Researcher: The target is a toxin, or possibly one domain of it, from an unclassified Elusimicrobiota bacterium. What is the binding site like?

Modeller: It spans two helical stretches, rich in arginine, and the strands and loops beside them. Every structure and binding effect discussed here is computed, not measured.

Researcher: The target sequence is MEHFEFDLKKSHLNEERHGVDLEWAQGFWDVTHVIIPAKNVTGESRFLILAKINGKCHAAVFTRRGEAIRLISCHRADRRLERIYESKVHS

The starting design, a helical minibinder of 77 residues, is NELINRFIRALRRFLRAYERYQRAQREYLRRGRRGRPGFRAASREFDDAYYALMDVAEGDEELLEIADYFAQEYYYQ

This is the structural model for those sequences.
């Protein structure tokens, strides 16, 4: 089982902003998903996880802290990210 | 030339939307419920500006790299 962490205030803001919280984003690891690197933004290695939930592609930003996955944000994927997901899933 | 002008306009819209989103977020955190509608409205515009920027950049590798840099710096927060 993956070990998750996130900032409670960031999770609340993500829900107000995008309609989903960071607890919901943990479900990405339970379905078919694609992980790609994101650029470092503060010296911290970041990643995107792409998953299709209820027929819609979403992206969550995370970093690794030891064995834990720290979720940073989650939003509906743009068309570029959706194409990456579809390409990788069907290759 | 036309594509670059569209990109610059989309990028300016994106950066302006980010500033408004930041202000609205501060107001929401300070005022609670009374700041919620403003935060949601600014967040919607920031999302719209993000998608517009990525759409304009699509199909041009150099513009997409620039757009991705700004997404990493400002949107993936």
């Amino acid at each position: 089982m993956e070990h998750f962490e996130f900032d409670l205030k960031k999770s609340h803001l993500n829900e107000e902003r995008h309609g989903v919280d960071l607890e919901w984003a943990q479900g990405f690891w339970d379905v078919t998903h694609v992980i790609i690197p994101a650029k470092n933004v503060t010296g911290e290695s970041r990643f995107l996880i792409l998953a299709k939930i209820n027929g819609k592609c979403h992206a969550a930003v995370f970093t690794r802290r030891g064995e834990a996955i720290r979720l940073i944000s989650c939003h509906r994927a743009d068309r570029r990210l959706e194409r990456i997901y579809e390409s990788k899933v069907h290759s | 030339n036309e594509l670059i002008n569209r990109f610059i306009r989309a990028l300016r819209r994106f950066l302006r939307a980010y500033e408004r989103y930041q202000r609205a977020q501060r107001e929401y955190l300070r005022r609670g419920r009374r700041g919620r509608p403003g935060f949601r409205a600014a967040s919607r515009e920031f999302d719209d500006a993000y998608y517009a920027l990525m759409d304009v950049a699509e199909g041009d590798e150099e513009l997409l790299e620039i757009a991705d840099y700004f997404a990493q710096e400002y949107y993936y927060q």

The first variant is Y74→V, in the binder's third helix, where the tyrosine has no steady contact with the target. What happens?

Modeller: It scores about level with the starting design, which remains the baseline. Valine makes no lasting contact either.

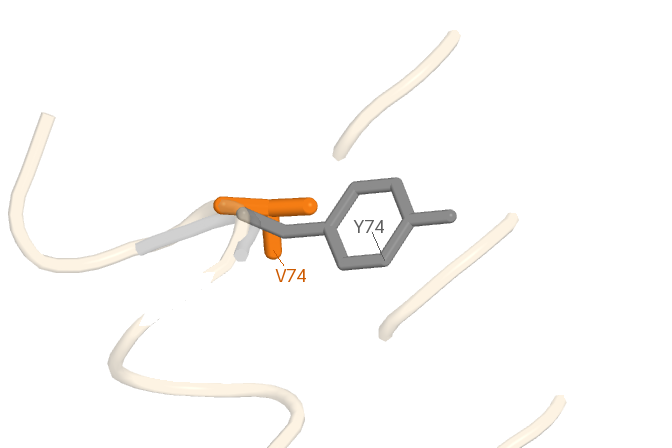
Y74→V, with the old side chain gray and the new one orange; target residues, blue in these close-ups, are too distant to appear. Here and below, any dashes link polar atoms that lie close in one sampled model; the text goes by what most predictions agree on, which may be fewer bonds.

Researcher: What about Y50→N/M54→R in the second helix? Both original residues lie against the target's D78, and Y50 hydrogen-bonds to it.

Modeller: That is predicted to bind more weakly. N50 loses touch, as does the neighbouring Y51. R54 forms a salt bridge with D78 but sits near the target's R80, so repulsion and lost packing may both contribute.

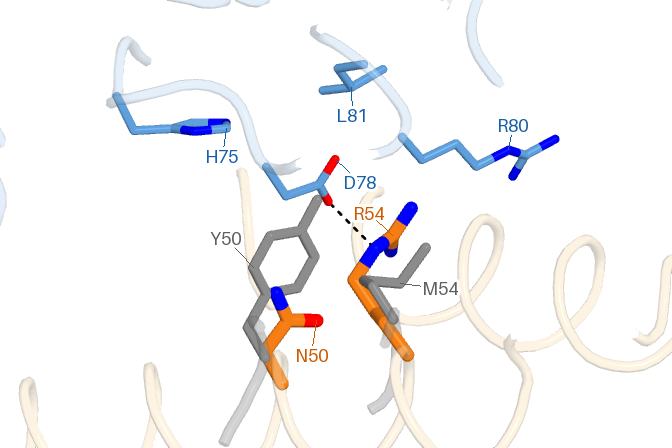
Y50→N/M54→R beside target H75, D78, R80 and L81.

Researcher: And R36→Q, replacing a second-helix salt bridge to the target's E16?

Modeller: Predicted affinity hardly moves, so the baseline stands. Glutamine still rests on E16 and hydrogen-bonds to it, apparently an adequate substitute.

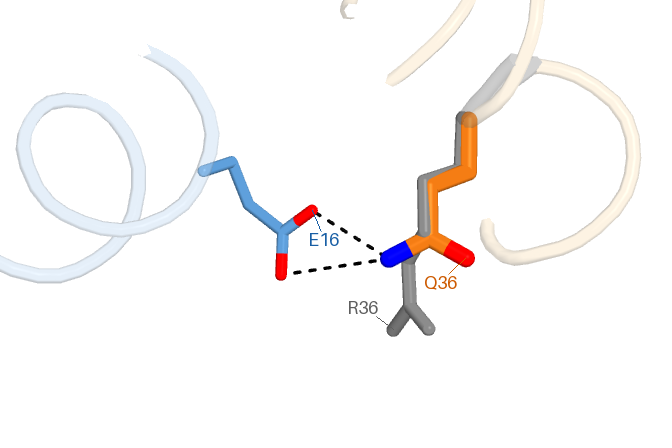
R36→Q beside target E16.

Researcher: Next is Y28→K/S43→Q. In the first helix, Y28 covers the target's H12, L13 and E16 and hydrogen-bonds to H12; in the second, S43 touches R17.

Modeller: It scores below the baseline and cannot be placed reliably on the target. Losing the ring or crowding R17 could be responsible, but there are no trustworthy contacts to tell us.

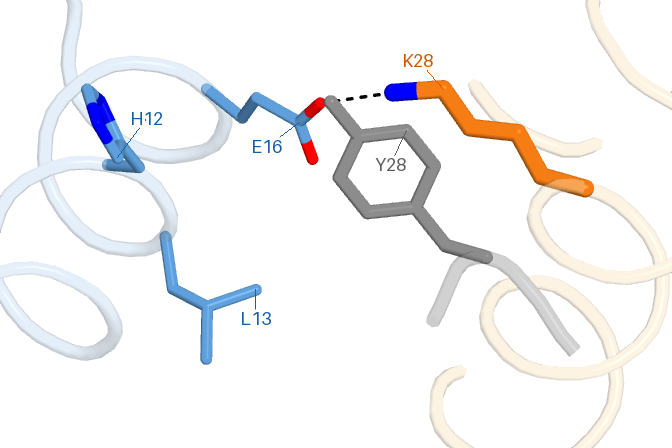
Y28→K beside target H12, L13 and E16.

Researcher: What does S43→A do at that same contact with R17?

Modeller: Expected affinity is essentially unchanged, and serine stays. Alanine also touches R17, suggesting that the hydroxyl is dispensable.

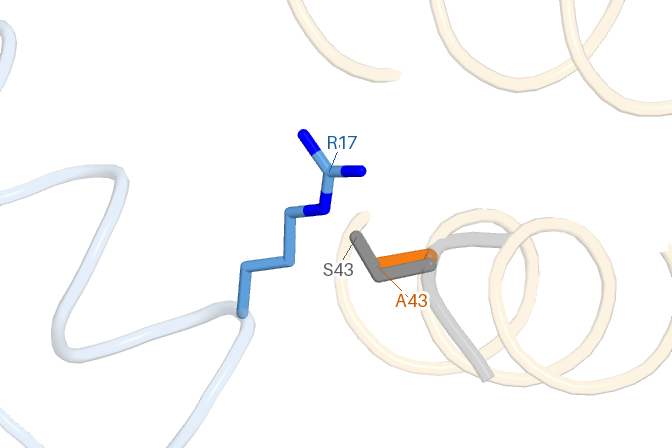
S43→A beside target R17.

Researcher: Y50→F removes the hydroxyl from the tyrosine that touches and hydrogen-bonds to the target's D78. How does it fare?

Modeller: About the same as the baseline, which keeps tyrosine. The hydrogen bond goes, but the ring still meets D78, which seems sufficient in this design.

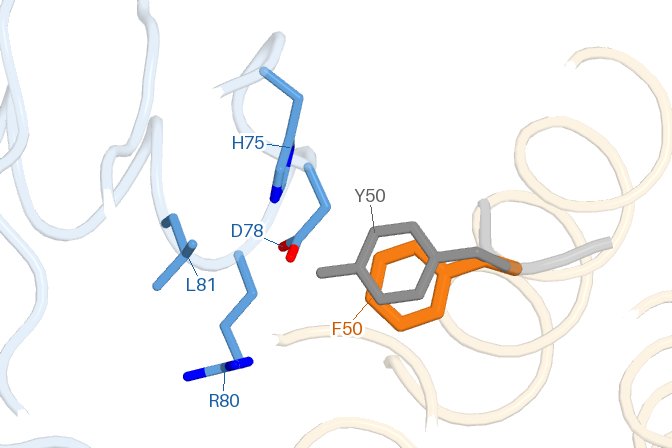
Y50→F beside target H75, D78, R80 and L81.

Researcher: Consider M54→F/E58→I in the second helix. M54 rests on the target's D78, and E58 forms a salt bridge with R83.

Modeller: This is expected to enhance affinity greatly and becomes the baseline. F54 covers D78 and R80, while I58 lies against R79, R80 and R83. Arginine has a hydrocarbon stem and a flat head, both plausible partners for nonpolar side chains, though neither mutation can take sole credit. The binder's Y50 also gains packing and a hydrogen bond with H75, and its D68 now packs against R80.

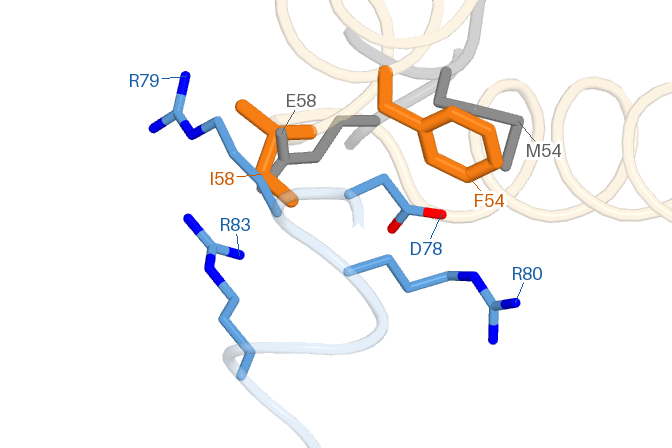
M54→F/E58→I beside target D78, R79, R80 and R83.

Researcher: Then R36→F/D55→L, in the same helix? These replace salt bridges to the target's E16 and R79, respectively.

Modeller: The variant is predicted to bind far more weakly, and its placement is uncertain. Perhaps those charges need polar partners, but either mutation could be the cause.

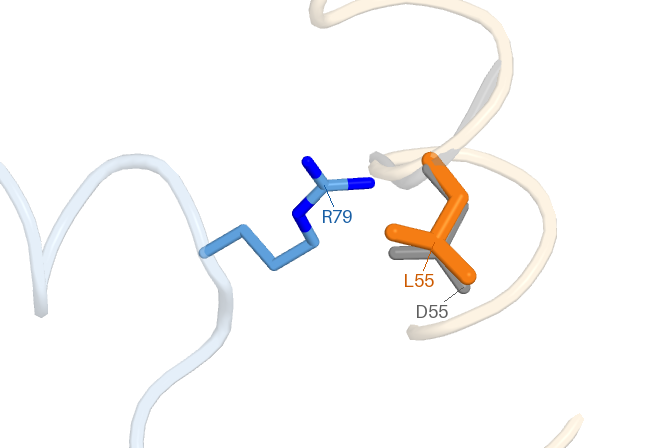
D55→L beside target R79, with the variant laid onto the earlier design's pose.

Researcher: Y76 sits in the binder's tail, against the target's L48, V61 and H75. What comes of Y76→W?

Modeller: It is expected to reduce affinity. Tryptophan keeps L48 and H75 but trades V61 for L81, so the larger ring may fit this patch less well.

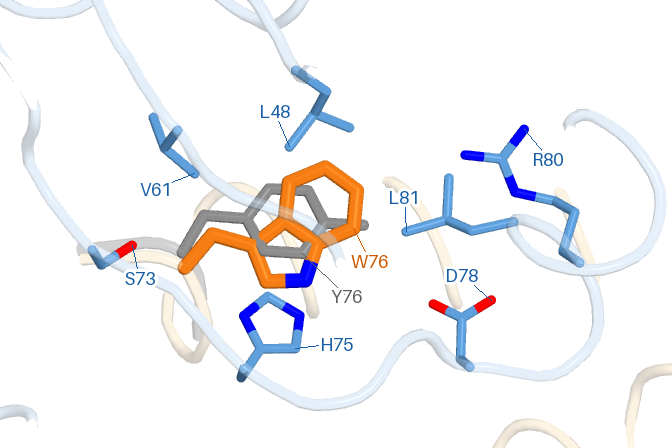
Y76→W beside target L48, V61, H75 and L81.

Researcher: How about Y50→F/I58→E? Y50 now packs against and hydrogen-bonds to the target's H75 and D78, and I58 touches R79, R80 and R83.

Modeller: It scores far below the baseline. F50 retains only packing on D78. E58 forms salt bridges with R79 and R83 but leaves R80. Exposed salt bridges compete with water and may not repay the lost contacts.

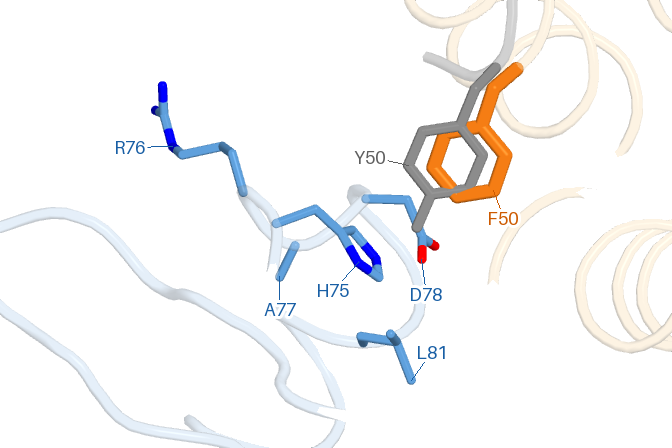
Y50→F beside target H75, D78 and L81.

Researcher: And Y50→A/Y76→H, changing the tyrosine on the target's H75 and D78 and the one on L48, V61 and H75?

Modeller: A large drop in affinity is predicted. A50 no longer reaches the target, and H76 loses V61. Thinner aromatic coverage probably outweighs a new hydrogen bond from the backbone of the binder's I58 to R83.

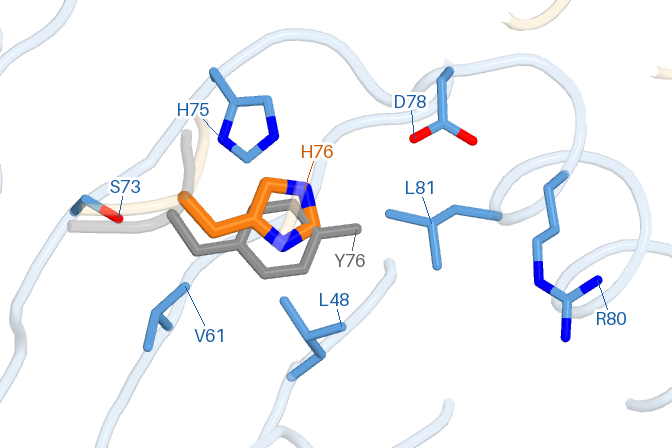
Y76→H beside target L48, V61 and H75.

Researcher: I58→Y/Y76→H pairs that tail mutation with a change to the isoleucine on the target's R79, R80 and R83. What is the result?

Modeller: It is predicted to bind much more weakly. Y58 touches only R79, although the binder's E61 gains a salt bridge with R83. Here H76 keeps L48 and V61 and hydrogen-bonds to H75. Poorer packing at 58 is plausible, but histidine at 76 appears in both this variant and the previous one, so it is also suspect.

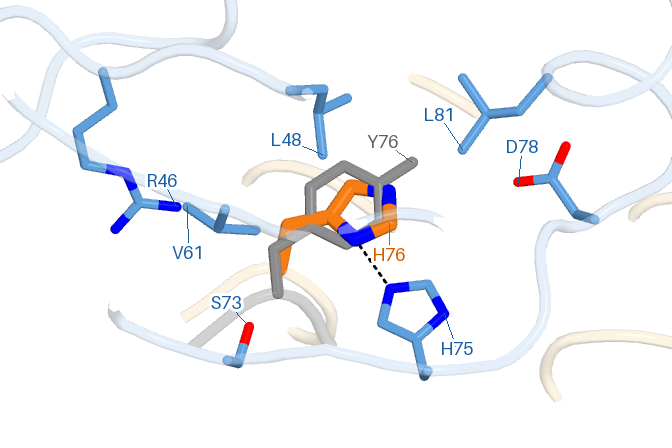
Y76→H beside target L48, V61 and H75.

Researcher: What about Y50→F alone on the current baseline, where the tyrosine engages both H75 and D78 of the target?

Modeller: This time it is expected to reduce affinity. F50 loses its hydrogen bonds and H75, despite new links from binder E61 to R83 and binder Y76 to D78. The hydroxyl seems to matter once Y50 reaches H75. The drop is smaller than with Y50→F/I58→E, suggesting that glutamate at 58 carries its own cost.

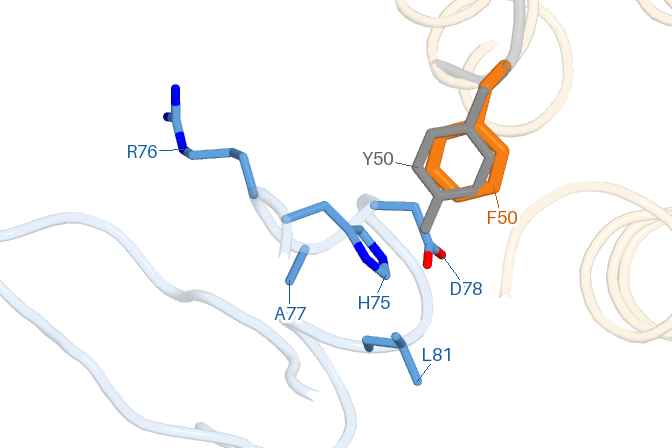
Y50→F beside target H75, D78 and L81.

Researcher: G35→A changes a second-helix residue with no steady target contact. Any effect?

Modeller: It scores much like the baseline and is not kept. Alanine also stays clear of the target, and the binder's F39 loses contact with R17 at no evident cost.

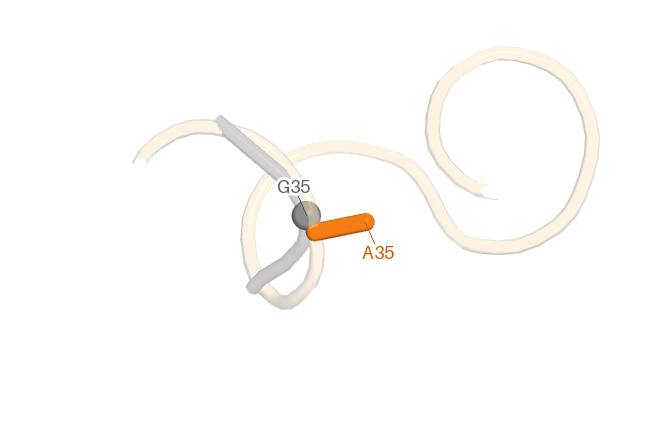
G35→A, with no target residue close enough to draw.

Researcher: Now D47→N, also in the second helix. The aspartate began with a salt bridge to the target's R17 but in this baseline only grazes R17 and H18.

Modeller: It is predicted to bind more tightly and becomes the baseline. N47 hydrogen-bonds to the backbone of R17. Its amide can donate a hydrogen bond, which a charged aspartate cannot, and that may be more useful than a poorly paired charge.

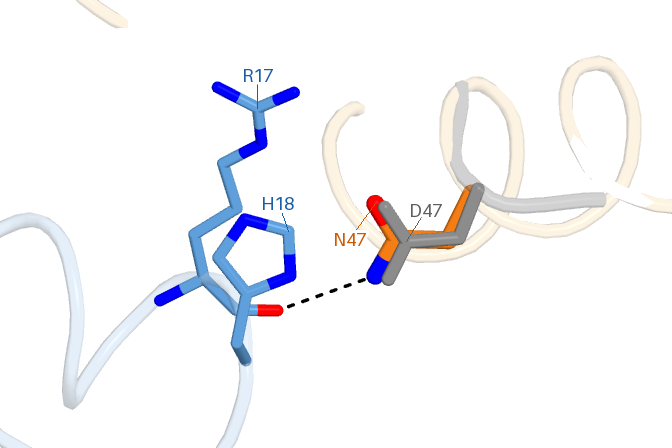
D47→N beside target R17 and H18.

Researcher: What of F54→S/Y76→M? F54 covers the target's D78 and R80. Y76 touches L48, V61 and H75, and its backbone hydrogen-bonds to S73.

Modeller: That scores below the baseline. S54 keeps D78 and hydrogen-bonds to the R79 backbone but loses R80, while M76 moves to V41 and R46. Elsewhere, the binder's Y74 gains contacts, but its Y21 and Y50 lose hydrogen bonds to R17 and D78. Removing both rings probably loosens the fit.

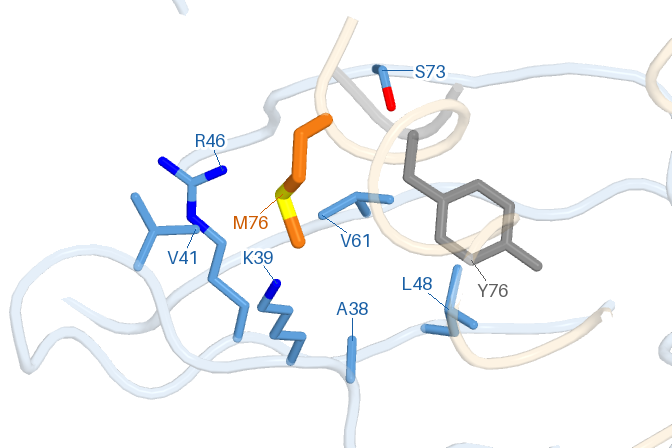
Y76→M beside target V41, R46, L48 and V61.

Researcher: And F39→H/Y76→R? F39, in the second helix, lies against the target's L13, E16 and R17, and Y76 occupies the L48, V61 and H75 patch.

Modeller: It is expected to reduce affinity sharply, and no dependable binding arrangement emerges. Both mutations put more polar groups near hydrophobic surfaces, a possible but unconfirmed explanation.

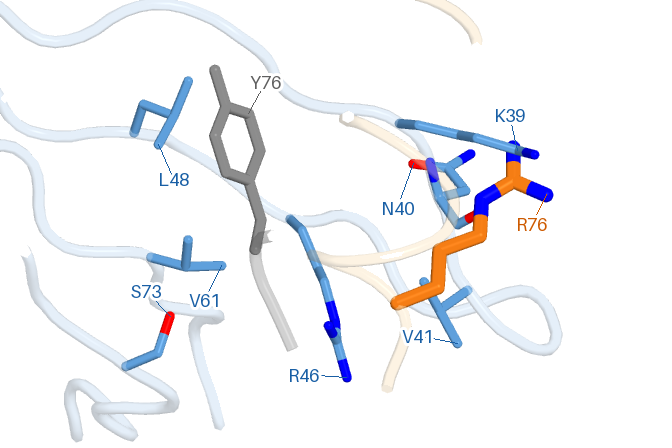
Y76→R beside target R46, L48 and V61, with the variant laid onto the earlier design's pose.

Researcher: How does L29→I/F46→H fare? L29, in the first helix, touches the target's L13, and F46, in the second, touches R17.

Modeller: It scores far below the baseline. Neither new residue holds a contact, and the binder shifts, losing the hydrogen bonds from its Y28 to H12 and its N47 to R17. The original pair may help seat it, though their roles cannot be separated.

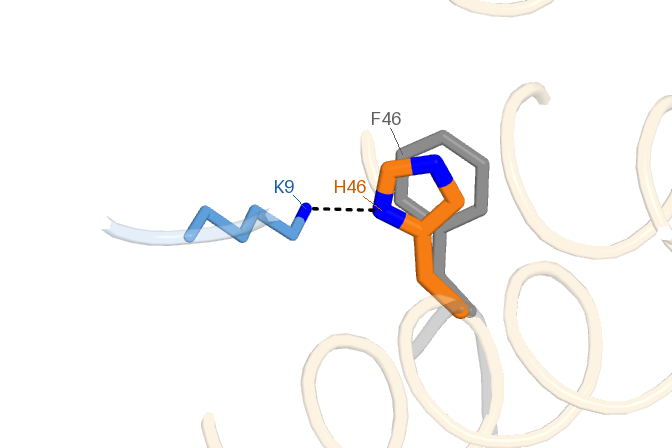
F46→H near target K9, with the old binder laid onto the new pose.

Researcher: Which design comes out best overall?

Modeller: The one carrying D47→N/M54→F/E58→I. It is predicted to bind far more tightly than the start, with a confidently modelled interface.

Its sequence is NELINRFIRALRRFLRAYERYQRAQREYLRRGRRGRPGFRAASREFNDAYYALFDVAIGDEELLEIADYFAQEYYYQ

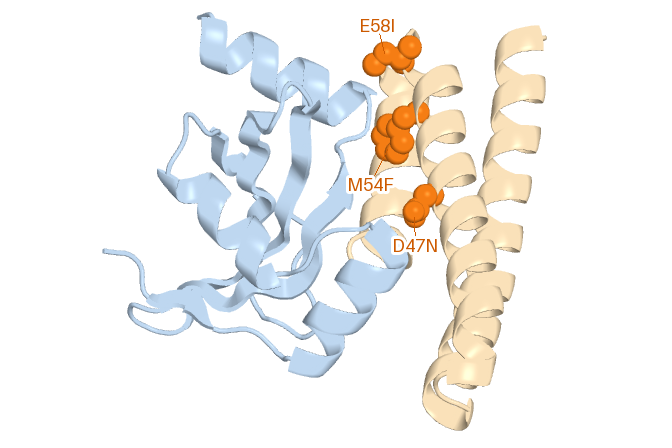
The final complex, with the target pale blue, the binder pale orange and the mutated side chains as orange spheres.

Researcher: So what does this target want from a binder?

Modeller: The predictions favor aromatic and nonpolar packing, even on its charged surfaces. The binder's F54 and I58, introduced together, cover the target's D78, R79, R80 and R83. Alongside them, tyrosine is preferred at 50 for hydrogen bonds to H75 and D78. Tyrosine also suits 76, against L48, V61 and H75, although only tryptophan is compared there alone.

Around the target's H12, L13, E16 and R17, the predictions favor a neutral amide at binder position 47 and keeping Y28, L29, F39 and F46, though the evidence for those four comes from paired mutations. Position 36 accepts arginine or glutamine, 43 accepts serine or alanine, and 35 and 74 tolerate the changes tried.

They argue against stripping rings from the interface, against replacing the polar residues at 36 and 55 with hydrophobic ones together, and against giving up packing just to gain a salt bridge.